Interviewer: The starting design is an 87-residue minibinder against a Mollicutes protein containing a tyrosine-specific protein phosphatase domain.

Target: MPCEKIIDNIYLGDQFSKKLVNPKKELKISNIFYNILANSDQPILYKTKNFILTENKLAINLLDSHDYRDFSDDLFAPAIKFLLENPLNEKLYTHCQLGISRSASTIFIFLVIKNVIDNNLDFQQALKKYVTEIYPFMKVNLGVYTYLKNNYPFNNLKQLAKKDWKDLK

Starting binder: NMDGYDDDLLTAFAIKSAIEELEDLGQDDQAEFMKKNDTEDIQKEALEEAKEQLRSAGEDNVSFEGALDKYQLVLFSKMLKLYREAQ

Here is the predicted structure of the unmutated complex.
């Protein structure tokens, strides 16, 4: 069951390993977590078709599809904003159900944007470095893999993540 | 296409995952309702609907996680409807 500390109190793992971390904030990369949160009693700060933000949780409405067209910068931008804005002393747990495709891809994007993975590397080199040195549990679906390849090194996504929450799609 | 995955494994994981999330959100009444009312008939119905939705969308090579997501979404929607009707 994946559960790894990445950088700056940001963690990545599966749904069930959260209790090992006891995080203050949760980043939830799956359509089911979006839908459960949308139908809960939690106070909602912002909601679009792509994400729901509460005081301490962000859920992204993302299916692990084989079709790259189901992935977009608009889906990942709120997740990247949430990661970039997290205070260095606060634990943030990033997950999907298994912690291998969607959430692993989100953290890969974040580390490239932060230049923790040297963004002068080409995509294949960057991905290999991530899997071999940082998060060996990554097993991406073809859809998200194609999105990552086509959008690397994520310059547009970095700019979108700077927008205020009210302006994200 | 979900046919390459064990239906019992998908079902058990999907139910556990949804209940865990509901409990984490403090939705204890809904979590307990799901535990008590998640019958074999509802599970079979949700599984067949999820398979049809994936087939209709042309999703020939879904990962286990993708199959799980679709089944969970259908199952959760059915259980939420029943929960609201019982309120």
């Amino acid at each position: 069951m994946p559960c790894e500390k990445i950088i700056d109190n940001i963690y990545l793992g599966d749904q069930f390993s959260k209790k090992l971390v006891n995080p203050k904030k949760e980043l939830k990369i799956s359509n089911i977590f979006y839908n459960i949160l949308a139908n809960s009693d939690q106070p909602i700060l912002y909601k679009t078709k792509n994400f729901i933000l509460t005081e301490n949780k962000l859920a992204i409405n993302l299916l692990d599809s084989h079709d790259y067209r189901d992935f977009s910068d608009d889906l990942f931008a709120p997740a990247i904003k949430f990661l970039l804005e997290n205070p260095l002393n606060e634990k943030l747990y990033t997950h999907c159900q298994l912690g291998i495709s969607r959430s692993a891809s989100t953290i890969f994007i974040f580390l490239v944007i932060k230049n923790v993975i040297d963004n002068n590397l080409d995509f294949q080199q960057a991905l290999k470095k991530y899997v071999t040195e940082i998060y060996p549990f990554m097993k991406v679906n073809l859809g998200v893999y194609t999105y990552l390849k086509n959008n690397y090194p994520f310059n547009n996504l970095k700019q979108l993540a700077k927008k205020d929450w009210k302006d994200l799609k | 296409n979900m046919d390459g995955y064990d239906d019992d494994l998908l079902t058990a994981f999907a139910i556990k995952s949804a209940i865990e999330e509901l409990e984490d959100l403090g939705q204890d009444d809904q979590a307990e309702f799901m535990k008590k009312n998640d019958t074999e008939d509802i599970q079979k119905e949700a599984l067949e609907e999820a398979k049809e939705q994936l087939r209709s969308a042309g999703e020939d090579n879904v990962s286990f996680e993708g199959a799980l997501d679709k089944y969970q979404l259908v199952l959760f929607s059915k259980m939420l409807k029943l929960y609201r009707e019982a309120q």

How does it sit?

Designer: Mainly on two helices. Helix 1 runs across target Q15, F16, K28, F33 and I36. Helix 4 lies against target I32, N35, N39, Q97, L98 and R102, and the loop before it reaches target H66. All structures and outcomes here are computed, not measured.

Interviewer: Consider E21F with E59Y in the binder. Does predicted binding rise, fall or hold?

Designer: It falls. In helix 1, F21 packs more widely but gives up the salt bridge to target K28. In the loop, Y59 loses the hydrogen bond to target H66. Added bulk may not repay those polar losses, so the start remains the incumbent.

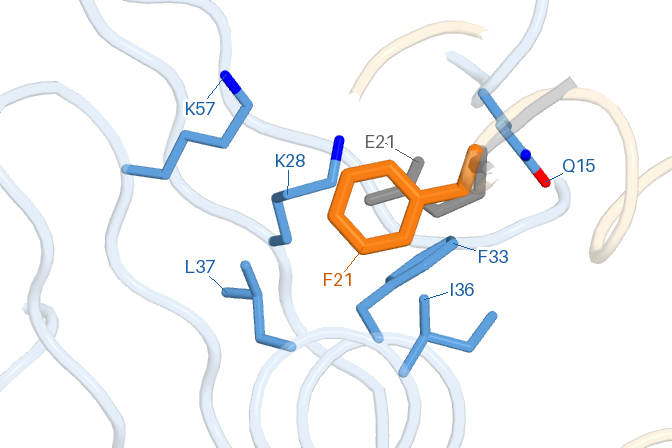
E21F near target K28, F33 and I36, with the old side chain gray, the new one orange and target residues blue. Only one of the repeated predictions is pictured each time, with dashes for its possible hydrogen bonds; the text goes by what most predictions agree on, which may be fewer bonds.

Interviewer: Do Q27M, E65L and F76L make a better or worse binder in the predictions?

Designer: A far worse one. In helix 4, L65 cannot keep glutamate's salt bridge to target R102 or its hydrogen bond to the target L98 backbone. The smaller L76 holds target I36 but loses I32 and N39. Loop residue M27 drops a hydrogen bond to the target D41 backbone.

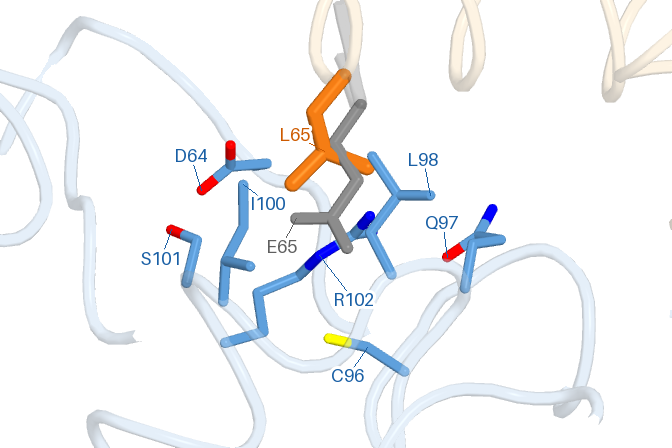
E65L beside target D64, L98 and R102.

Interviewer: Do K16A and S17Y strengthen predicted binding?

Designer: No, it gets much weaker. In helix 1, A16 still touches target F16. Y17 trades serine's side-chain hydrogen bond to target Q15 for contacts with target F16, Q97 and L98. Binder F13 loses two of those same partners, suggesting that the new ring crowds it.

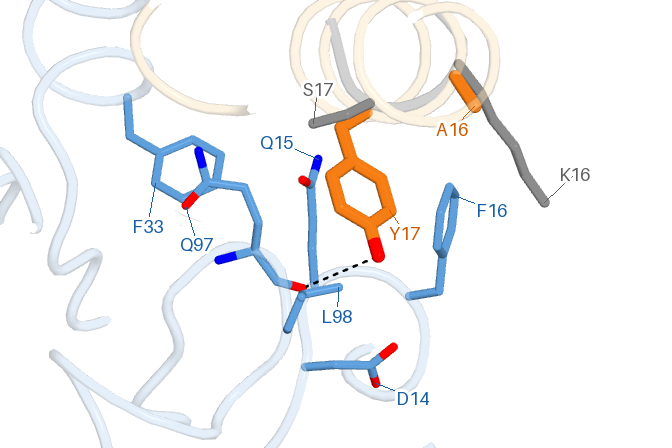
S17Y and K16A near target Q15, F16 and Q97.

Interviewer: Take K16T with D69G. Is binding expected to rise, fall or hold?

Designer: To fall sharply. T16 keeps the contact with target F16. Glycine, however, removes D69's salt bridge to target R102 and hydrogen bond to Q97, and may loosen helix 4.

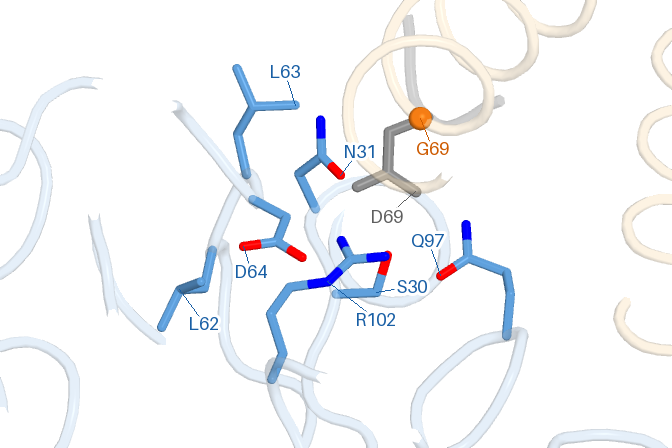
D69G near target L63, Q97 and R102.

Interviewer: Is the design with Q27E and D69M predicted to be better or worse?

Designer: Far worse. M69 reaches target R102 but has no charge to pair with it, and the bond to target Q97 goes. E27 keeps its contacts while putting a negative charge beside the acidic target D41.

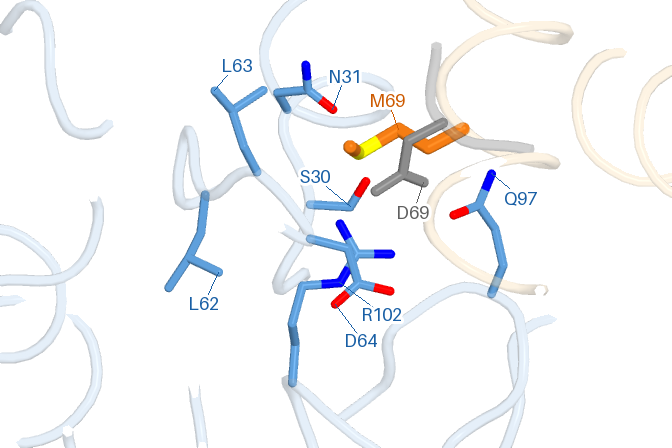
D69M near target D64, Q97 and R102.

Interviewer: Do Q27H, E59S and D69Y strengthen modelled binding?

Designer: No, it weakens greatly. Y69 lies against target N31, I32 and L63, again without aspartate's polar links. S59 lets go of target H66, and H27 loses the bond to target D41. Packing seems a poor substitute at 69, though each replacement comes with other mutations.

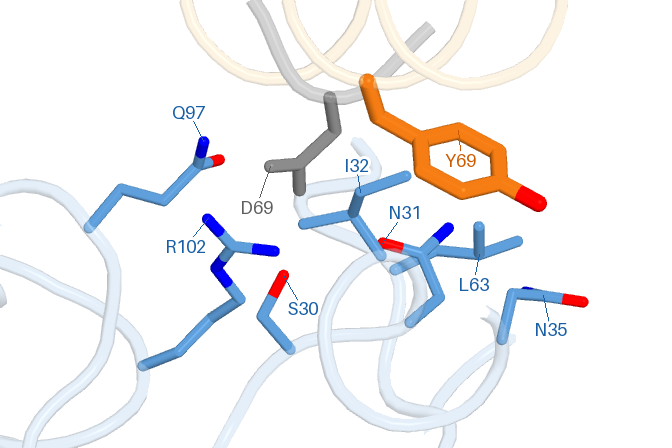
D69Y among target N31, I32 and L63.

Interviewer: Consider K16E, E59L and E65A. Do they raise, lower or preserve predicted binding?

Designer: They lower it steeply. E16 still meets target F16, but L59 has no lasting contact, and A65 only grazes target D64 and L98. Losing the acids that held target H66 and R102 is a plausible cause.

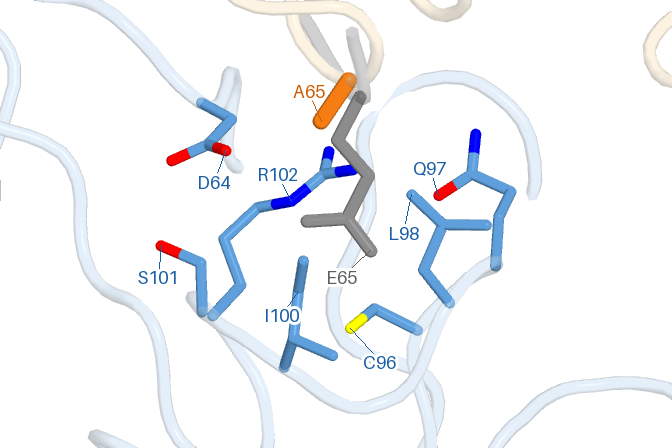
E65A near target D64, L98 and R102.

Interviewer: Better or worse in the predictions with S63N and L68A?

Designer: Worse. Loop residue N63 settles against target N141, but in helix 4, A68 loses leucine's contact with target Q97, and binder F64 leaves target L98. That lost packing may outweigh the gains.

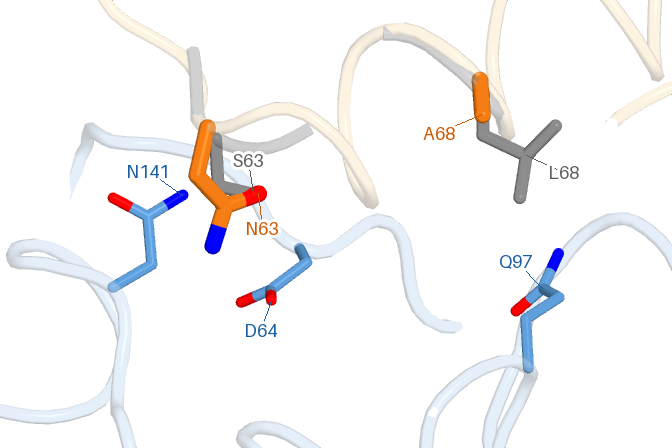
S63N and L68A near target N141 and Q97.

Interviewer: Are E21D, L25I and Q27M expected to strengthen binding?

Designer: No, to weaken it greatly. The shorter D21 bonds to target Q15 instead of pairing with K28, though binder D24 picks up that salt bridge. I25 keeps leucine's contacts in helix 1, and M27 loses the bond to target D41. These shifts don't clearly explain so large a drop.

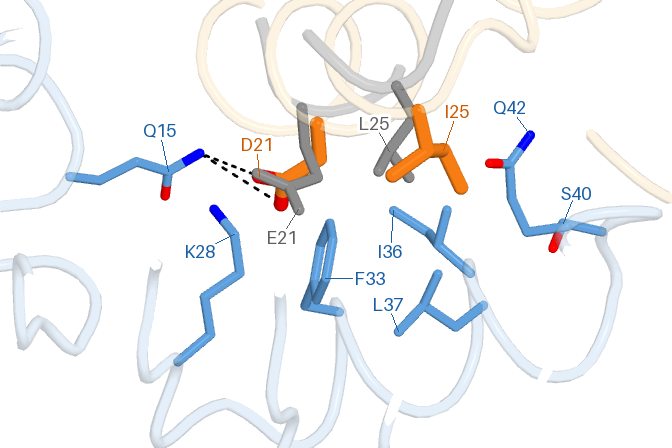
L25I and E21D near target K28, F33 and I36.

Interviewer: Take K16T with G58Q. Does computed binding rise, fall or hold?

Designer: It holds about level, and the incumbent stays. T16 still touches target F16, while loop position 58 loses only a glancing contact with target H66. That points to D69G as the likely cost in the earlier K16T design.

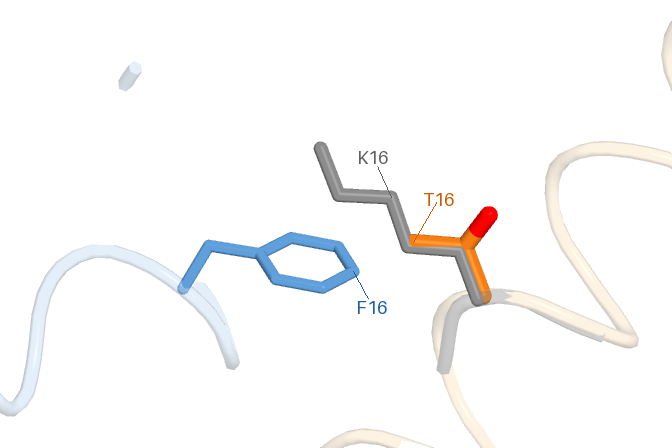
K16T beside target F16.

Interviewer: Do D60P, L68P and L73I give a better or worse predicted binder?

Designer: A worse one. I73 adds target N31 and I32 to its contact with N35, and position 60 stays clear of the target. But P68 loses target Q97, as does binder D69. Proline lacks the backbone hydrogen a helix needs, so it may distort helix 4.

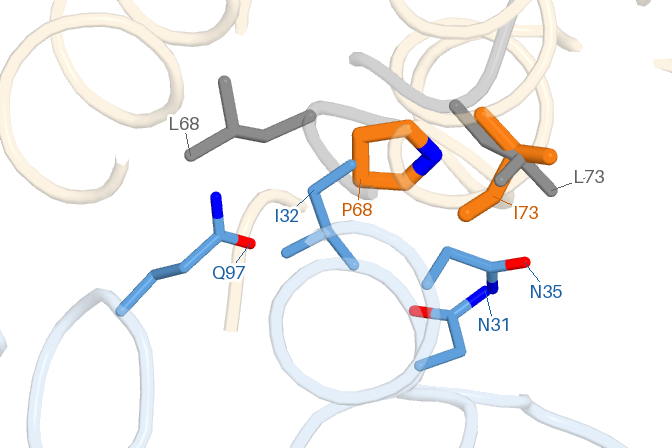
L73I and L68P near target N31, I32, N35 and Q97.

Interviewer: Do E21D, Q27R and F76Y strengthen predicted binding?

Designer: No, it becomes far weaker. The old residues engage target K28, S40 and I36, among others, but the new design has no reliable placement, so contacts cannot explain the loss.

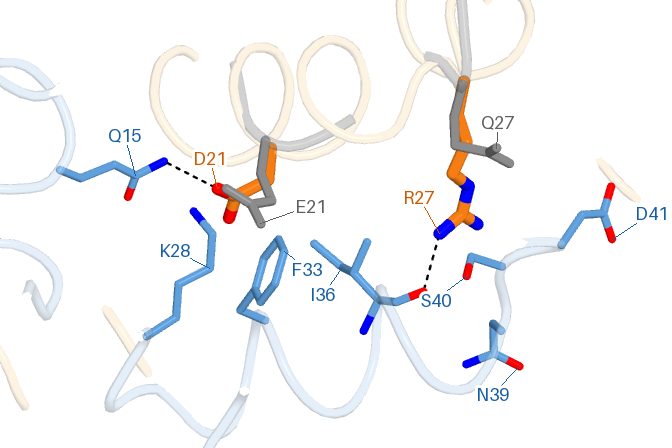
E21D and Q27R with target K28, I36, S40 and D41.

Interviewer: Consider D60E, N61G and V62H. Does predicted binding rise, fall or hold?

Designer: It rises, and all three carry forward in a new incumbent. In this loop, H62 touches target H66, where valine had no steady partner. E60 makes no lasting contact, and G61 sheds only faint ones. Binder E59 gains hydrogen bonds to target S65 and the H66 backbone. Glycine's flexibility may help the loop settle, but no mutation can be credited alone.

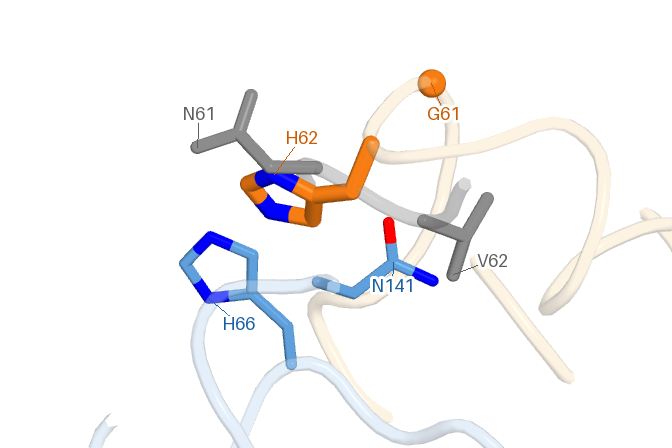
V62H and N61G near target H66 and N141.

Interviewer: Against that incumbent, are S17F, L25R and F76T predicted to be better or worse?

Designer: Far worse, with no trustworthy binding position to inspect. Chemically, F17 forfeits serine's side-chain bond to target Q15, R25 brings charge to a largely greasy patch near target L37, and T76 removes a broad ring. Any could contribute.

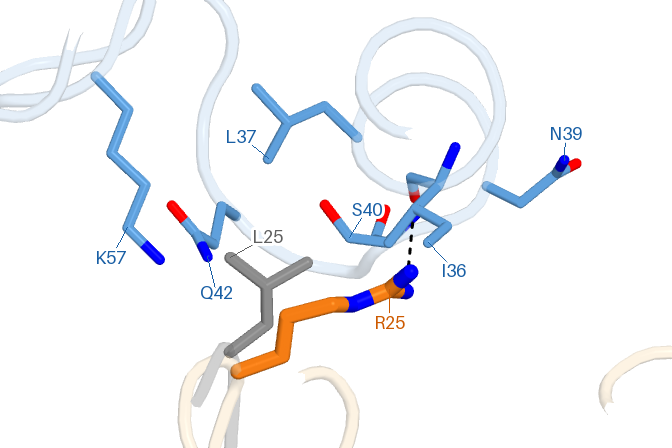
L25R with target I36, L37, Q42 and K57.

Interviewer: Do F13L, K16E and E20P strengthen modelled binding?

Designer: No, it weakens. L13 keeps target F16 but loses Q97 and L98. E16 now only brushes target F16, and P20 leaves it and may bend helix 1.

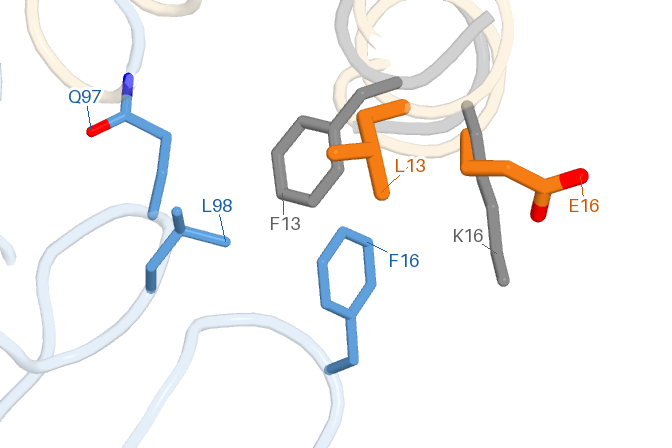
F13L and K16E near target F16, Q97 and L98.

Interviewer: Take Q27M with Q30L. Is binding expected to rise, fall or hold?

Designer: To rise, so both are kept. M27 retains target S40 and adds hydrophobic contact with target I36, which binder L25 releases along with its backbone bond to target Q42. Position 30, in helix 2, has no steady target contact before or after, so any effect is probably indirect. Q27M also appears in two much poorer designs, suggesting that its partners or surroundings matter.

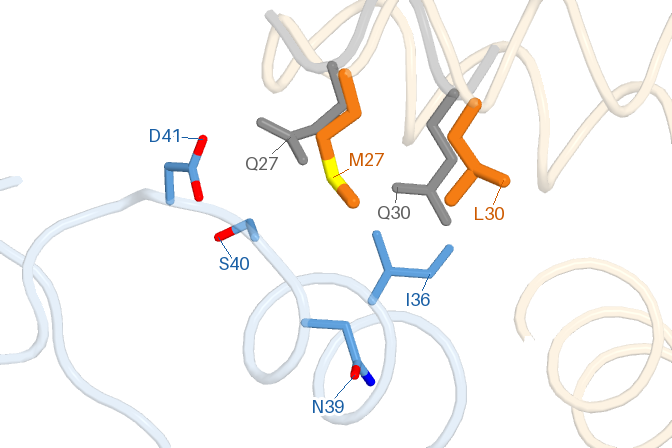
Q27M and Q30L, with target I36 and S40.

Interviewer: Which design is best overall?

Designer: That one, carrying Q27M, Q30L, D60E, N61G and V62H. It is predicted to bind better than the start, with a confidently modelled interface.

Final binder: NMDGYDDDLLTAFAIKSAIEELEDLGMDDLAEFMKKNDTEDIQKEALEEAKEQLRSAGEEGHSFEGALDKYQLVLFSKMLKLYREAQ

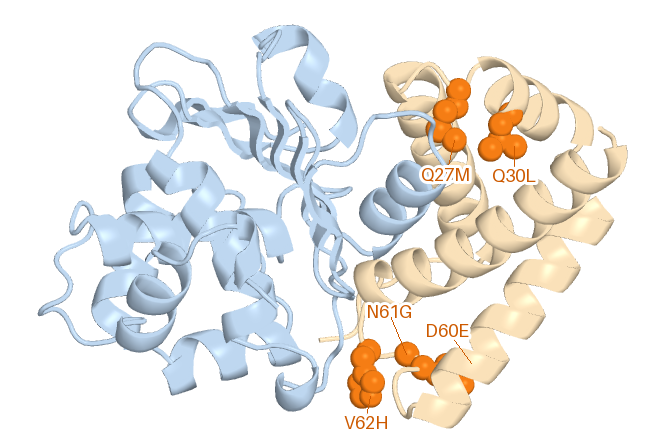
The final complex, with the target pale blue, the binder pale orange and the changed side chains as orange spheres.

Interviewer: What does this target want from a binder?

Designer: The predictions favor keeping both helical faces, though grouped mutations leave individual roles uncertain. Helix 1 suits aromatic F13 against target F16, Q97 and L98, small polar S17 at target Q15, the long acid E21 at target K28, and leucine at 25 by target L37. Position 16 tolerates threonine.

In helix 4, the best-supported need is aspartate at 69, facing target R102 and Q97. Glutamate at 65 also appears preferred, although it ends up bonding to target N141 rather than R102. L68 covers target Q97, and aromatic F76 spans target I32, I36 and N39.

The gains come in and around the loops, with E59 and H62 meeting target H66 and hydrophobic M27 meeting target I36. The predictions disfavor stripping the interface's acids, shrinking its packing residues, placing a large ring at 17 and putting proline in either contact helix.